The target is a DUF59 domain-containing protein from an unclassified Mesorhizobium.

Target sequence: MQESELRDLIARTLEGILDPCSMAAGAPAGLVSMGLVGPVDVTPALGSNKADVRVTLFVTEPGCMVSALFQITAKEKLEKIEEIASADVRVDHGHLWDPSQMTKEYRERLGKYRSCQTRHMQKANA

Starting antibody Fv, numbered sequentially along each chain (H: marks heavy-chain residues, L: light-chain residues, and target residues have no prefix): VH: EVQLLESGGGLEQPGGSLRLSCVVSGFTFRDAYMNWVRQAPGKGLEWVAIIYYDGSYKYHADSVKGRFTISRDDSKNTLFLQMNNLRAEDTAVYYCTTFQFLTRGELVVFWGQGTLVTVSS VL: DIVMTQSPLSLPVSPGEPASISCRSTQSLLYRGINFLDWYLQKPGQSPQLLIYLASIRASGVPDRFSGSGSGTYFTLKISRVEAEDFGVYYCVQTLENSSTFGQGTKLEIK

The predicted pose of the binder on its target:
Amino acid sequence: MQESELRDLIARTLEGILDPCSMAAGAPAGLVSMGLVGPVDVTPALGSNKADVRVTLFVTEPGCMVSALFQITAKEKLEKIEEIASADVRVDHGHLWDPSQMTKEYRERLGKYRSCQTRHMQKANA
Amino acid sequence: EVQLLESGGGLEQPGGSLRLSCVVSGFTFRDAYMNWVRQAPGKGLEWVAIIYYDGSYKYHADSVKGRFTISRDDSKNTLFLQMNNLRAEDTAVYYCTTFQFLTRGELVVFWGQGTLVTVSS
Amino acid sequence: DIVMTQSPLSLPVSPGEPASISCRSTQSLLYRGINFLDWYLQKPGQSPQLLIYLASIRASGVPDRFSGSGSGTYFTLKISRVEAEDFGVYYCVQTLENSSTFGQGTKLEIK
Repeated sequence: MQESELRDLIARTLEGILDPCSMAAGAPAGLVSMGLVGPVDVTPALGSNKADVRVTLFVTEPGCMVSALFQITAKEKLEKIEEIASADVRVDHGHLWDPSQMTKEYRERLGKYRSCQTRHMQKANA
Repeated sequence: EVQLLESGGGLEQPGGSLRLSCVVSGFTFRDAYMNWVRQAPGKGLEWVAIIYYDGSYKYHADSVKGRFTISRDDSKNTLFLQMNNLRAEDTAVYYCTTFQFLTRGELVVFWGQGTLVTVSS
Repeated sequence: DIVMTQSPLSLPVSPGEPASISCRSTQSLLYRGINFLDWYLQKPGQSPQLLIYLASIRASGVPDRFSGSGSGTYFTLKISRVEAEDFGVYYCVQTLENSSTFGQGTKLEIK
């Protein structure tokens, strides 16, 4: 698999992580749509034709339990990809998230589902 | 088997200092968020402080901010709580605690046995 | 800070009876459809043990007579039939923020 194909697969995999609001309201938002995926580094794994991947995640809520849940979920889903030898998922707690970091596509859908956004995502920016 | 072993508790005077330690085994310490939680005799649980796995962020409860400092030494798998300017209301059993999300999102929480700090004149 | 308020603070029950404990928060604990609220039991002389996490998921080894429910600012722990080993102090705790806060505790005691 070429690196660009692997990067697309990584992005799709991360987009599939938790949009609980979509279960209630039909406005799915994954980590990519929310602007919560930072740098993705792909390097050849030592002694393998697989890759080692490093992913930085951002959070809208500073709590460690929230961060830990997203971190482990991302790591597990990425490590199920055959071409990935290991995934090192980190959270950058210093990143300041705001709604403009959501993708354009998701922002257009969000208007009907604003009530599903957490109070912190909306009110932290207020 | 995961073990969290607190030590360093004891009797101190108001205004004094103590340093608590928590030695961790059976767990990859450098990947963990580590916490202190306390319980005054006959009272409920109160979160005291957290330190992030890379040591980059530390947060303390308002009741201890400026007096207590959480820290970690990853080379010794040890969590610390430096307690300065002790007050009678700091009398409690102090627990170190951490959590881990396992495969399939199962949450596991680990607690030490606690170490008693008594502050009295 | 998010304040957690439990009710009742003392709950006398006979073995075999149901029990229900409520927990209310001053702010919503719902983040991306997940409620960051856990329940603990502390038996005398022991460290707290996790019963329910994320409002409704039983921890490993916890009997199915325990159930958690609720969302946002109001949560309930139910015991369908109290057993002798269930007596102790129950705590709810919000885990949405690093400054996690516990309820005052509910002492489940023999009537």

All structures and binding outcomes described here are computed, and none comes from an experiment.

The first variant, H:Y57L + L:Y31E, is predicted to bind more weakly than the starting design, which remains the parent. H:Tyr57 in CDR-H2 lies against His93 and Gly94 and hydrogen-bonds to the Gly94 backbone. L:Tyr31 in CDR-L1 hydrogen-bonds to Thr60 and rests on Val66 and Phe70. The variant cannot be placed reliably, so its contacts are unknown. Leucine lacks the hydroxyl, and glutamate brings charge to a partly nonpolar site near Glu61; either could account for the loss.

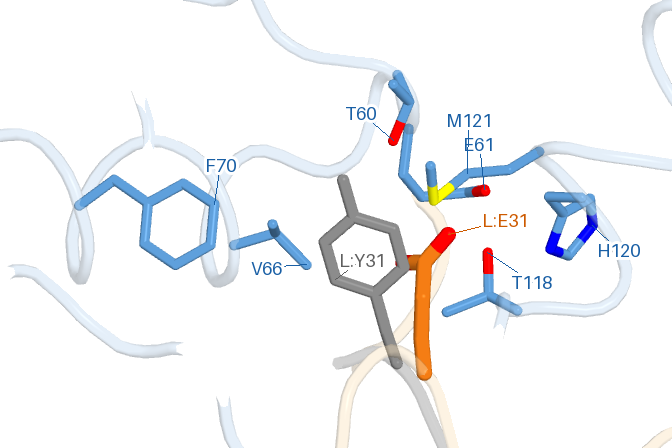
L:Y31E, laid onto the parent's pose near Thr60, Glu61, Val66 and Phe70, with the old side chain in gray, the new one in orange and target residues in blue. In every panel, a dashed line is a polar contact in that particular model; the discussion ignores those that don't recur across predictions.

With H:Y52V + H:L107N, predicted affinity falls sharply and the model settles on no dependable binding mode. In the parent, H:Tyr52 in CDR-H2 leans on His93, and H:Leu107 in CDR-H3 contacts Met65. Valine probably falls short of the histidine, while polar asparagine is a poor partner for methionine, but the two effects cannot be separated.

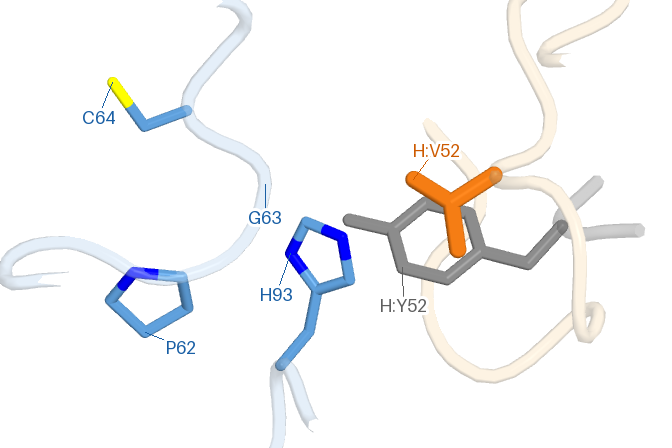
H:Y52V near Pro62, Gly63, Cys64 and His93.

H:G105D alone makes a much better predicted binder and becomes the parent. The contacts do not explain this large gain. H:Gly105 in CDR-H3 only grazes Glu76, and the aspartate has no persistent partner on the target. Elsewhere, L:Arg32 even loses its hydrogen bond to the Ala29 backbone, and L:Asn98 its packing against Gly63. Replacing a flexible glycine may favor a useful loop conformation, though this is conjecture.

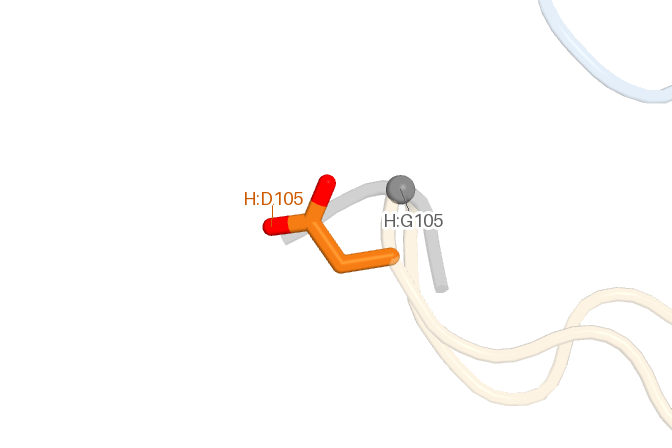
H:G105D, with no target residue close enough to be drawn.

H:Y53N + L:R32F + L:E97Y leaves predicted affinity essentially unchanged and is not retained. In CDR-L1, where L:Arg32 packs only against Phe70, phenylalanine also reaches a hydrophobic patch formed by Leu18, Ala29, Leu31, Met34 and Leu36. In CDR-L3, a glutamate that skims Gly63 gives way to a tyrosine resting on Glu61. Position H:53 trades marginal contact with Arg90 and Val91 for marginal contact with His93. The added packing either contributes little or is offset by another edit.

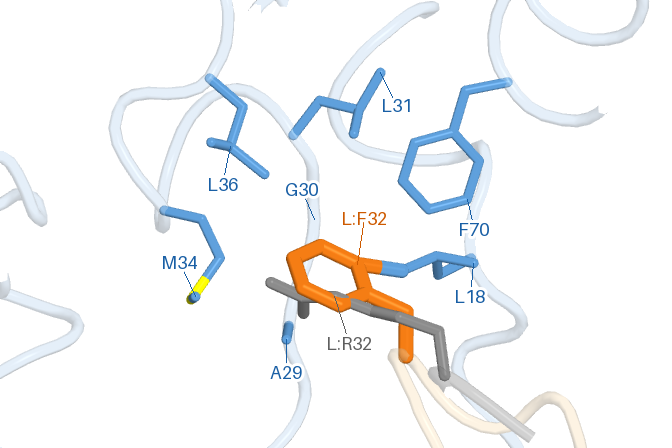
L:R32F among Leu18, Ala29, Leu31, Met34, Leu36 and Phe70.

H:Y57W + H:L107Y is a poorer predicted binder than the parent. Tryptophan at H:57 still lies against His93 but lacks the tyrosine's hydrogen bond to that residue's backbone. H:Tyr107 engages Met65 more fully than the leucine does, and L:Leu54 gains contact with Met65 too. The lost hydrogen bond or the extra bulk may outweigh this packing.

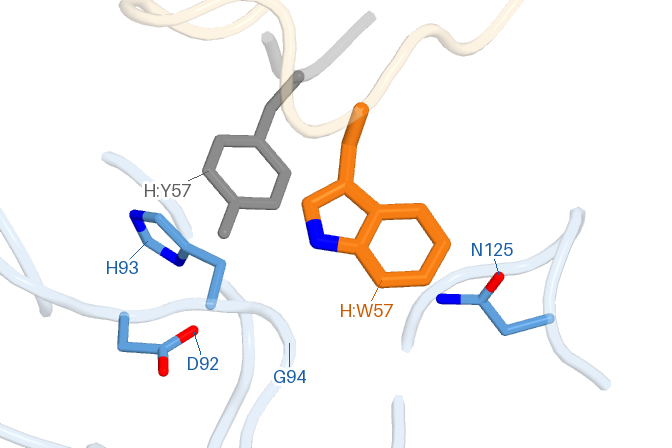
H:Y57W beside Asp92, His93 and Gly94.

The variant L:F36L + L:L54I + L:N98L is predicted to bind far more weakly, and its position on the target is uncertain. The parent's L:Phe36 in CDR-L1 covers Met65, Val66 and Leu69, a nonpolar helical surface. L:Leu54 in CDR-L2 only brushes Leu69, and L:Asn98 in CDR-L3 is in light contact with Pro62, Gly63 and Cys64. Loss of the broad aromatic ring is thus the likeliest cause, although it is not tested alone.

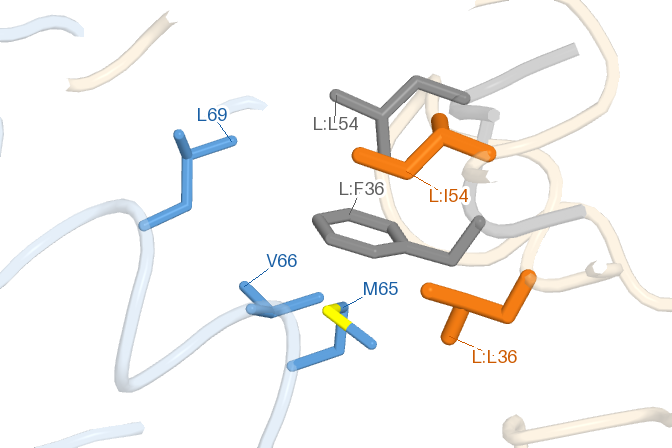
L:F36L and L:L54I near Met65, Val66 and Leu69.

Predicted affinity holds steady with H:R104K, and the parent stays. Arginine at this CDR-H3 position lies against Thr73, whereas lysine lies against Glu76; both hydrogen-bond to Glu76 through their own backbone. The variant also gains Gly63 contacts through L:Leu96 and L:Asn98. A main-chain bond needs no particular side chain, which may explain the tolerance.

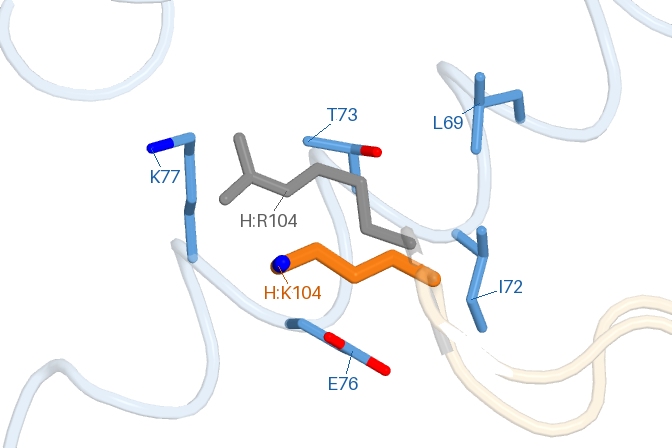
H:R104K near Ile72, Thr73, Glu76 and Lys77.

H:F99E + L:T95E + L:L96A causes a steep fall in predicted affinity and yields no trustworthy model of the complex. In the parent, H:Phe99 in CDR-H3 sits on Cys64, Met65 and Ala68. In CDR-L3, L:Thr95 also meets Met65, while L:Leu96 skirts Gly63 and Val66. Carboxylates around Met65 would have to shed water without a compensating charge, a plausible reason for the loss, though the alanine may contribute.

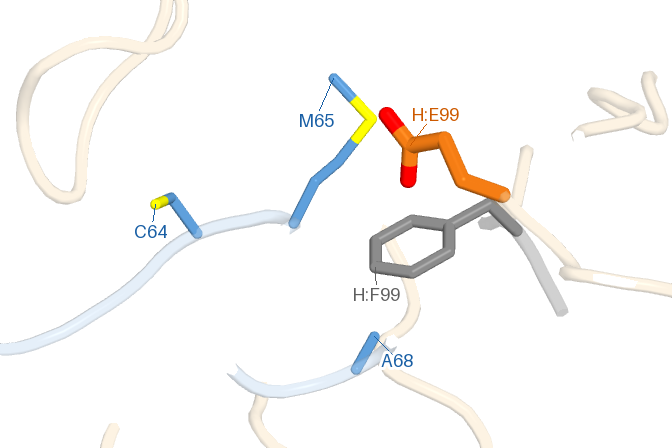
H:F99E facing Cys64, Met65 and Ala68.

H:R104A + L:R32W is predicted to bind more tightly and becomes the parent. Alanine gives up the Thr73 contact but preserves the main-chain bond to Glu76. Tryptophan keeps the arginine's Phe70 contact and spreads across Ile17, Leu18, Asp19, Gly30, Leu31, Met34 and Leu36, while L:Asn98 regains Gly63. Burying a large indole in this mostly hydrophobic patch is an attractive explanation. However, phenylalanine reaches much of the same patch in a variant with no net gain, and neither edit here is isolated.

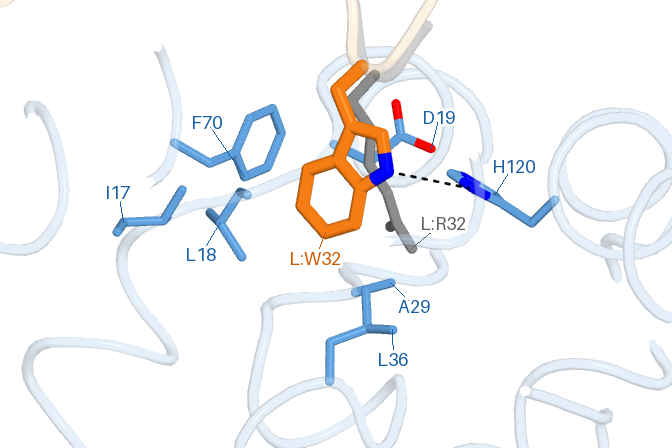
L:R32W among Ile17, Leu18, Asp19, Ala29, Leu36 and Phe70.

Predicted affinity rises with H:T103S + L:E97G + L:S99P, and all three edits are carried forward. L:Glu97 lies close to the like-charged Glu61, whereas glycine only grazes Pro62 and Gly63. Position H:103 in CDR-H3 stays at the fringe of Ile72 and Glu76, and L:99 in CDR-L3 has no lasting target contact before or after. Elsewhere, H:Tyr33 gains a hydrogen bond to Gln71 and H:Tyr53 one to the Val91 backbone, while L:Asn98 loses its Gly63 packing and its bond to the Cys64 backbone. Relief of repulsion may help, but the earlier variant containing L:E97Y also removes that charge without gain, so reshaping of CDR-L3 by glycine and proline may matter too.

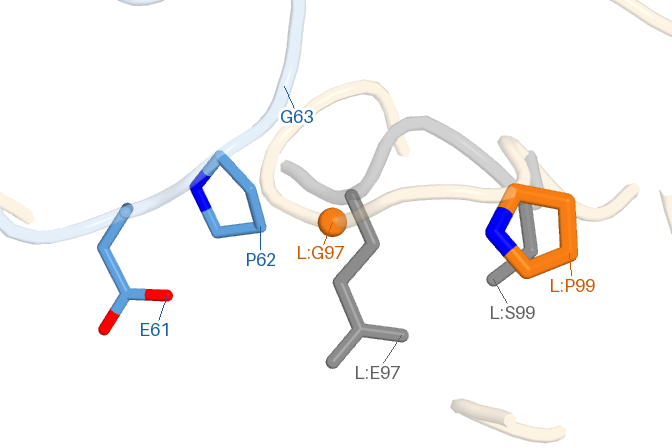
L:E97G and L:S99P near Glu61, Pro62 and Gly63.

H:Y52F is neither a better nor a poorer predicted binder, and is not adopted. The tyrosine hydrogen-bonds to the Pro62 backbone and contacts Cys64 and His93; phenylalanine keeps only His93. New hydrogen bonds form from H:Tyr57 to Asp92 and from H:Tyr59 to His93. The hydroxyl appears dispensable, perhaps because these neighbors compensate.

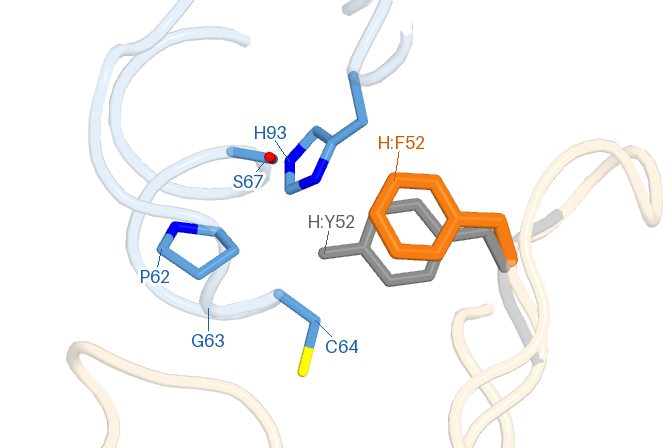
H:Y52F near Pro62, Cys64, Ser67 and His93.

H:F101P is predicted to bind much more weakly. H:Phe101 in CDR-H3 spans Met65, Ala68, Leu69 and Ile72 along a helical face, and proline reaches only Ile72. This single edit shows how much the position matters in the model, probably because the ring buries nonpolar surface, although proline may also distort the loop.

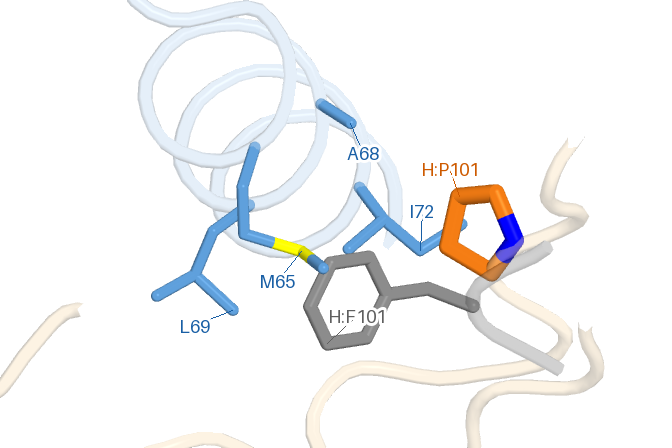
H:F101P against Met65, Ala68, Leu69 and Ile72.

With H:A104R + L:L96F, predicted affinity falls. The restored arginine keeps the main-chain bond to Glu76 and both packs against and hydrogen-bonds to Thr73. Phenylalanine at L:96 retains the leucine's Glu61 contact but loses the backbone-to-backbone hydrogen bond with Gly63. The larger ring may displace CDR-L3. The arginine could also carry a cost, since its earlier removal accompanies a predicted gain.

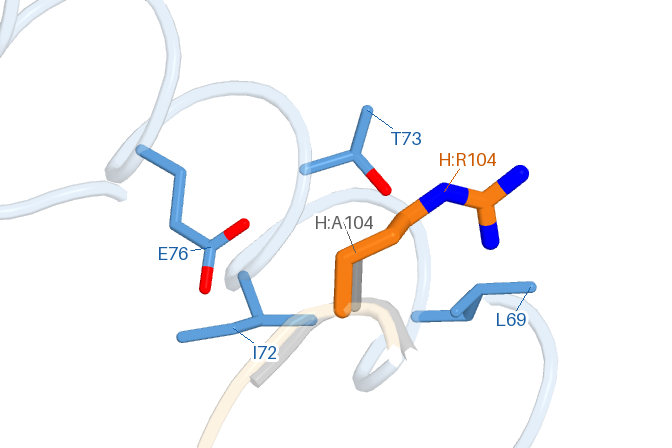
H:A104R beside Leu69, Ile72, Thr73 and Glu76.

H:Y52W + L:I34V + L:F36L makes a poorer predicted binder. Tryptophan keeps His93 but exchanges the Pro62 hydrogen bond and Cys64 contact for packing against Ser67 and Val91. In CDR-L1, valine at L:34 maintains the isoleucine's contact with Leu69, whereas leucine at L:36 holds Met65 and Val66 but no longer reaches Leu69. Both variants containing L:F36L lose predicted affinity, which suggests, without proving, that the full ring is needed.

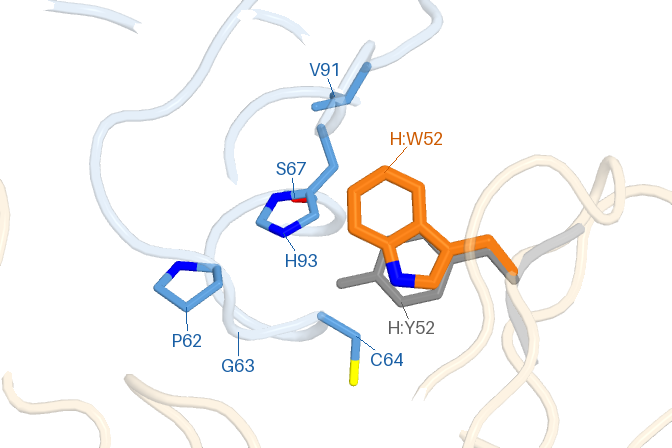
H:Y52W near Pro62, Cys64, Ser67, Val91 and His93.

H:S103T + L:N98L is predicted to bind about as tightly as the parent and is not kept. Position H:103 remains peripheral to Ile72 and Glu76. Leucine at L:98 loses the asparagine's hydrogen bond to the Pro62 backbone but packs against both Pro62 and Gly63. Meanwhile, L:Trp32 gains Ala29 and loses Ile17 and Asp19, and H:Tyr53 loses its bond to Val91. Both edited positions seem tolerant, which argues against L:N98L as the main cause of the earlier large loss.

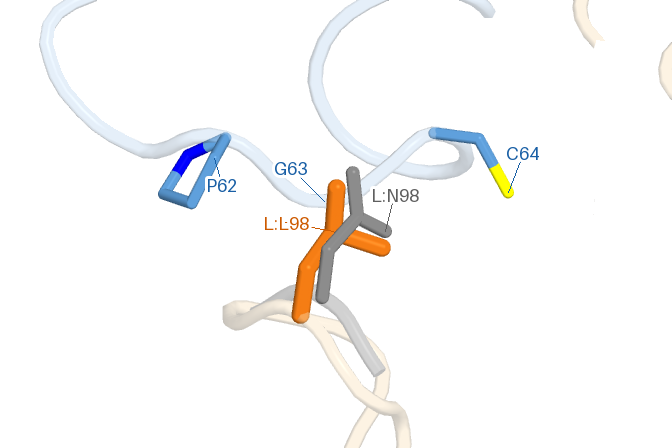
L:N98L beside Pro62, Gly63 and Cys64.

The best design overall carries H:T103S + H:R104A + H:G105D + L:R32W + L:E97G + L:S99P. It is predicted to bind much more tightly than the starting design, with a confidently modelled interface.

Final sequence: VH: EVQLLESGGGLEQPGGSLRLSCVVSGFTFRDAYMNWVRQAPGKGLEWVAIIYYDGSYKYHADSVKGRFTISRDDSKNTLFLQMNNLRAEDTAVYYCTTFQFLSADELVVFWGQGTLVTVSS VL: DIVMTQSPLSLPVSPGEPASISCRSTQSLLYWGINFLDWYLQKPGQSPQLLIYLASIRASGVPDRFSGSGSGTYFTLKISRVEAEDFGVYYCVQTLGNPSTFGQGTKLEIK

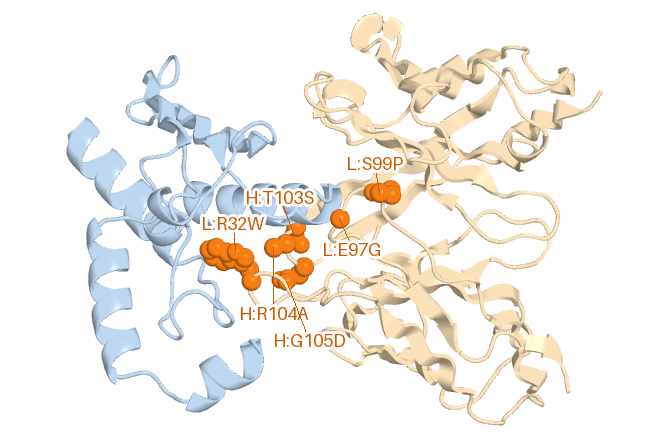
The whole final complex, with the target in pale blue, the binder in pale orange and side chains that differ from the start as orange spheres.

The predictions favor a binder that covers the helical surface from Cys64 to Ile72 with aromatic rings. Phenylalanine at H:101 has the clearest support, followed by H:Phe99 and L:Phe36, with H:Leu107, L:Thr95 and L:Ile34 completing the cover over Met65 and Leu69. Tryptophan at L:32 extends the interface into the hydrophobic patch around Leu18, Leu31, Met34, Leu36 and Phe70. At the edges, the models favor tyrosines that combine packing with hydrogen bonding: L:Tyr31 near Thr60, H:Tyr33 and H:Tyr53 near Gln71, and H:Tyr57 against His93, where H:52 accepts tyrosine or phenylalanine.

Aspartate at H:105 gives a large predicted gain despite having no steady target contact. Alanine suffices at H:104, whose backbone bonds to Glu76, and the favored CDR-L3 has glycine at L:97 and proline at L:99 while preserving the main-chain bond from L:Leu96 to Gly63. The predictions argue against shrinking the central aromatic residues, placing charged or strongly polar groups around Met65 and, more tentatively, putting acidic side chains near Glu61 or extra bulk at H:57 and L:96.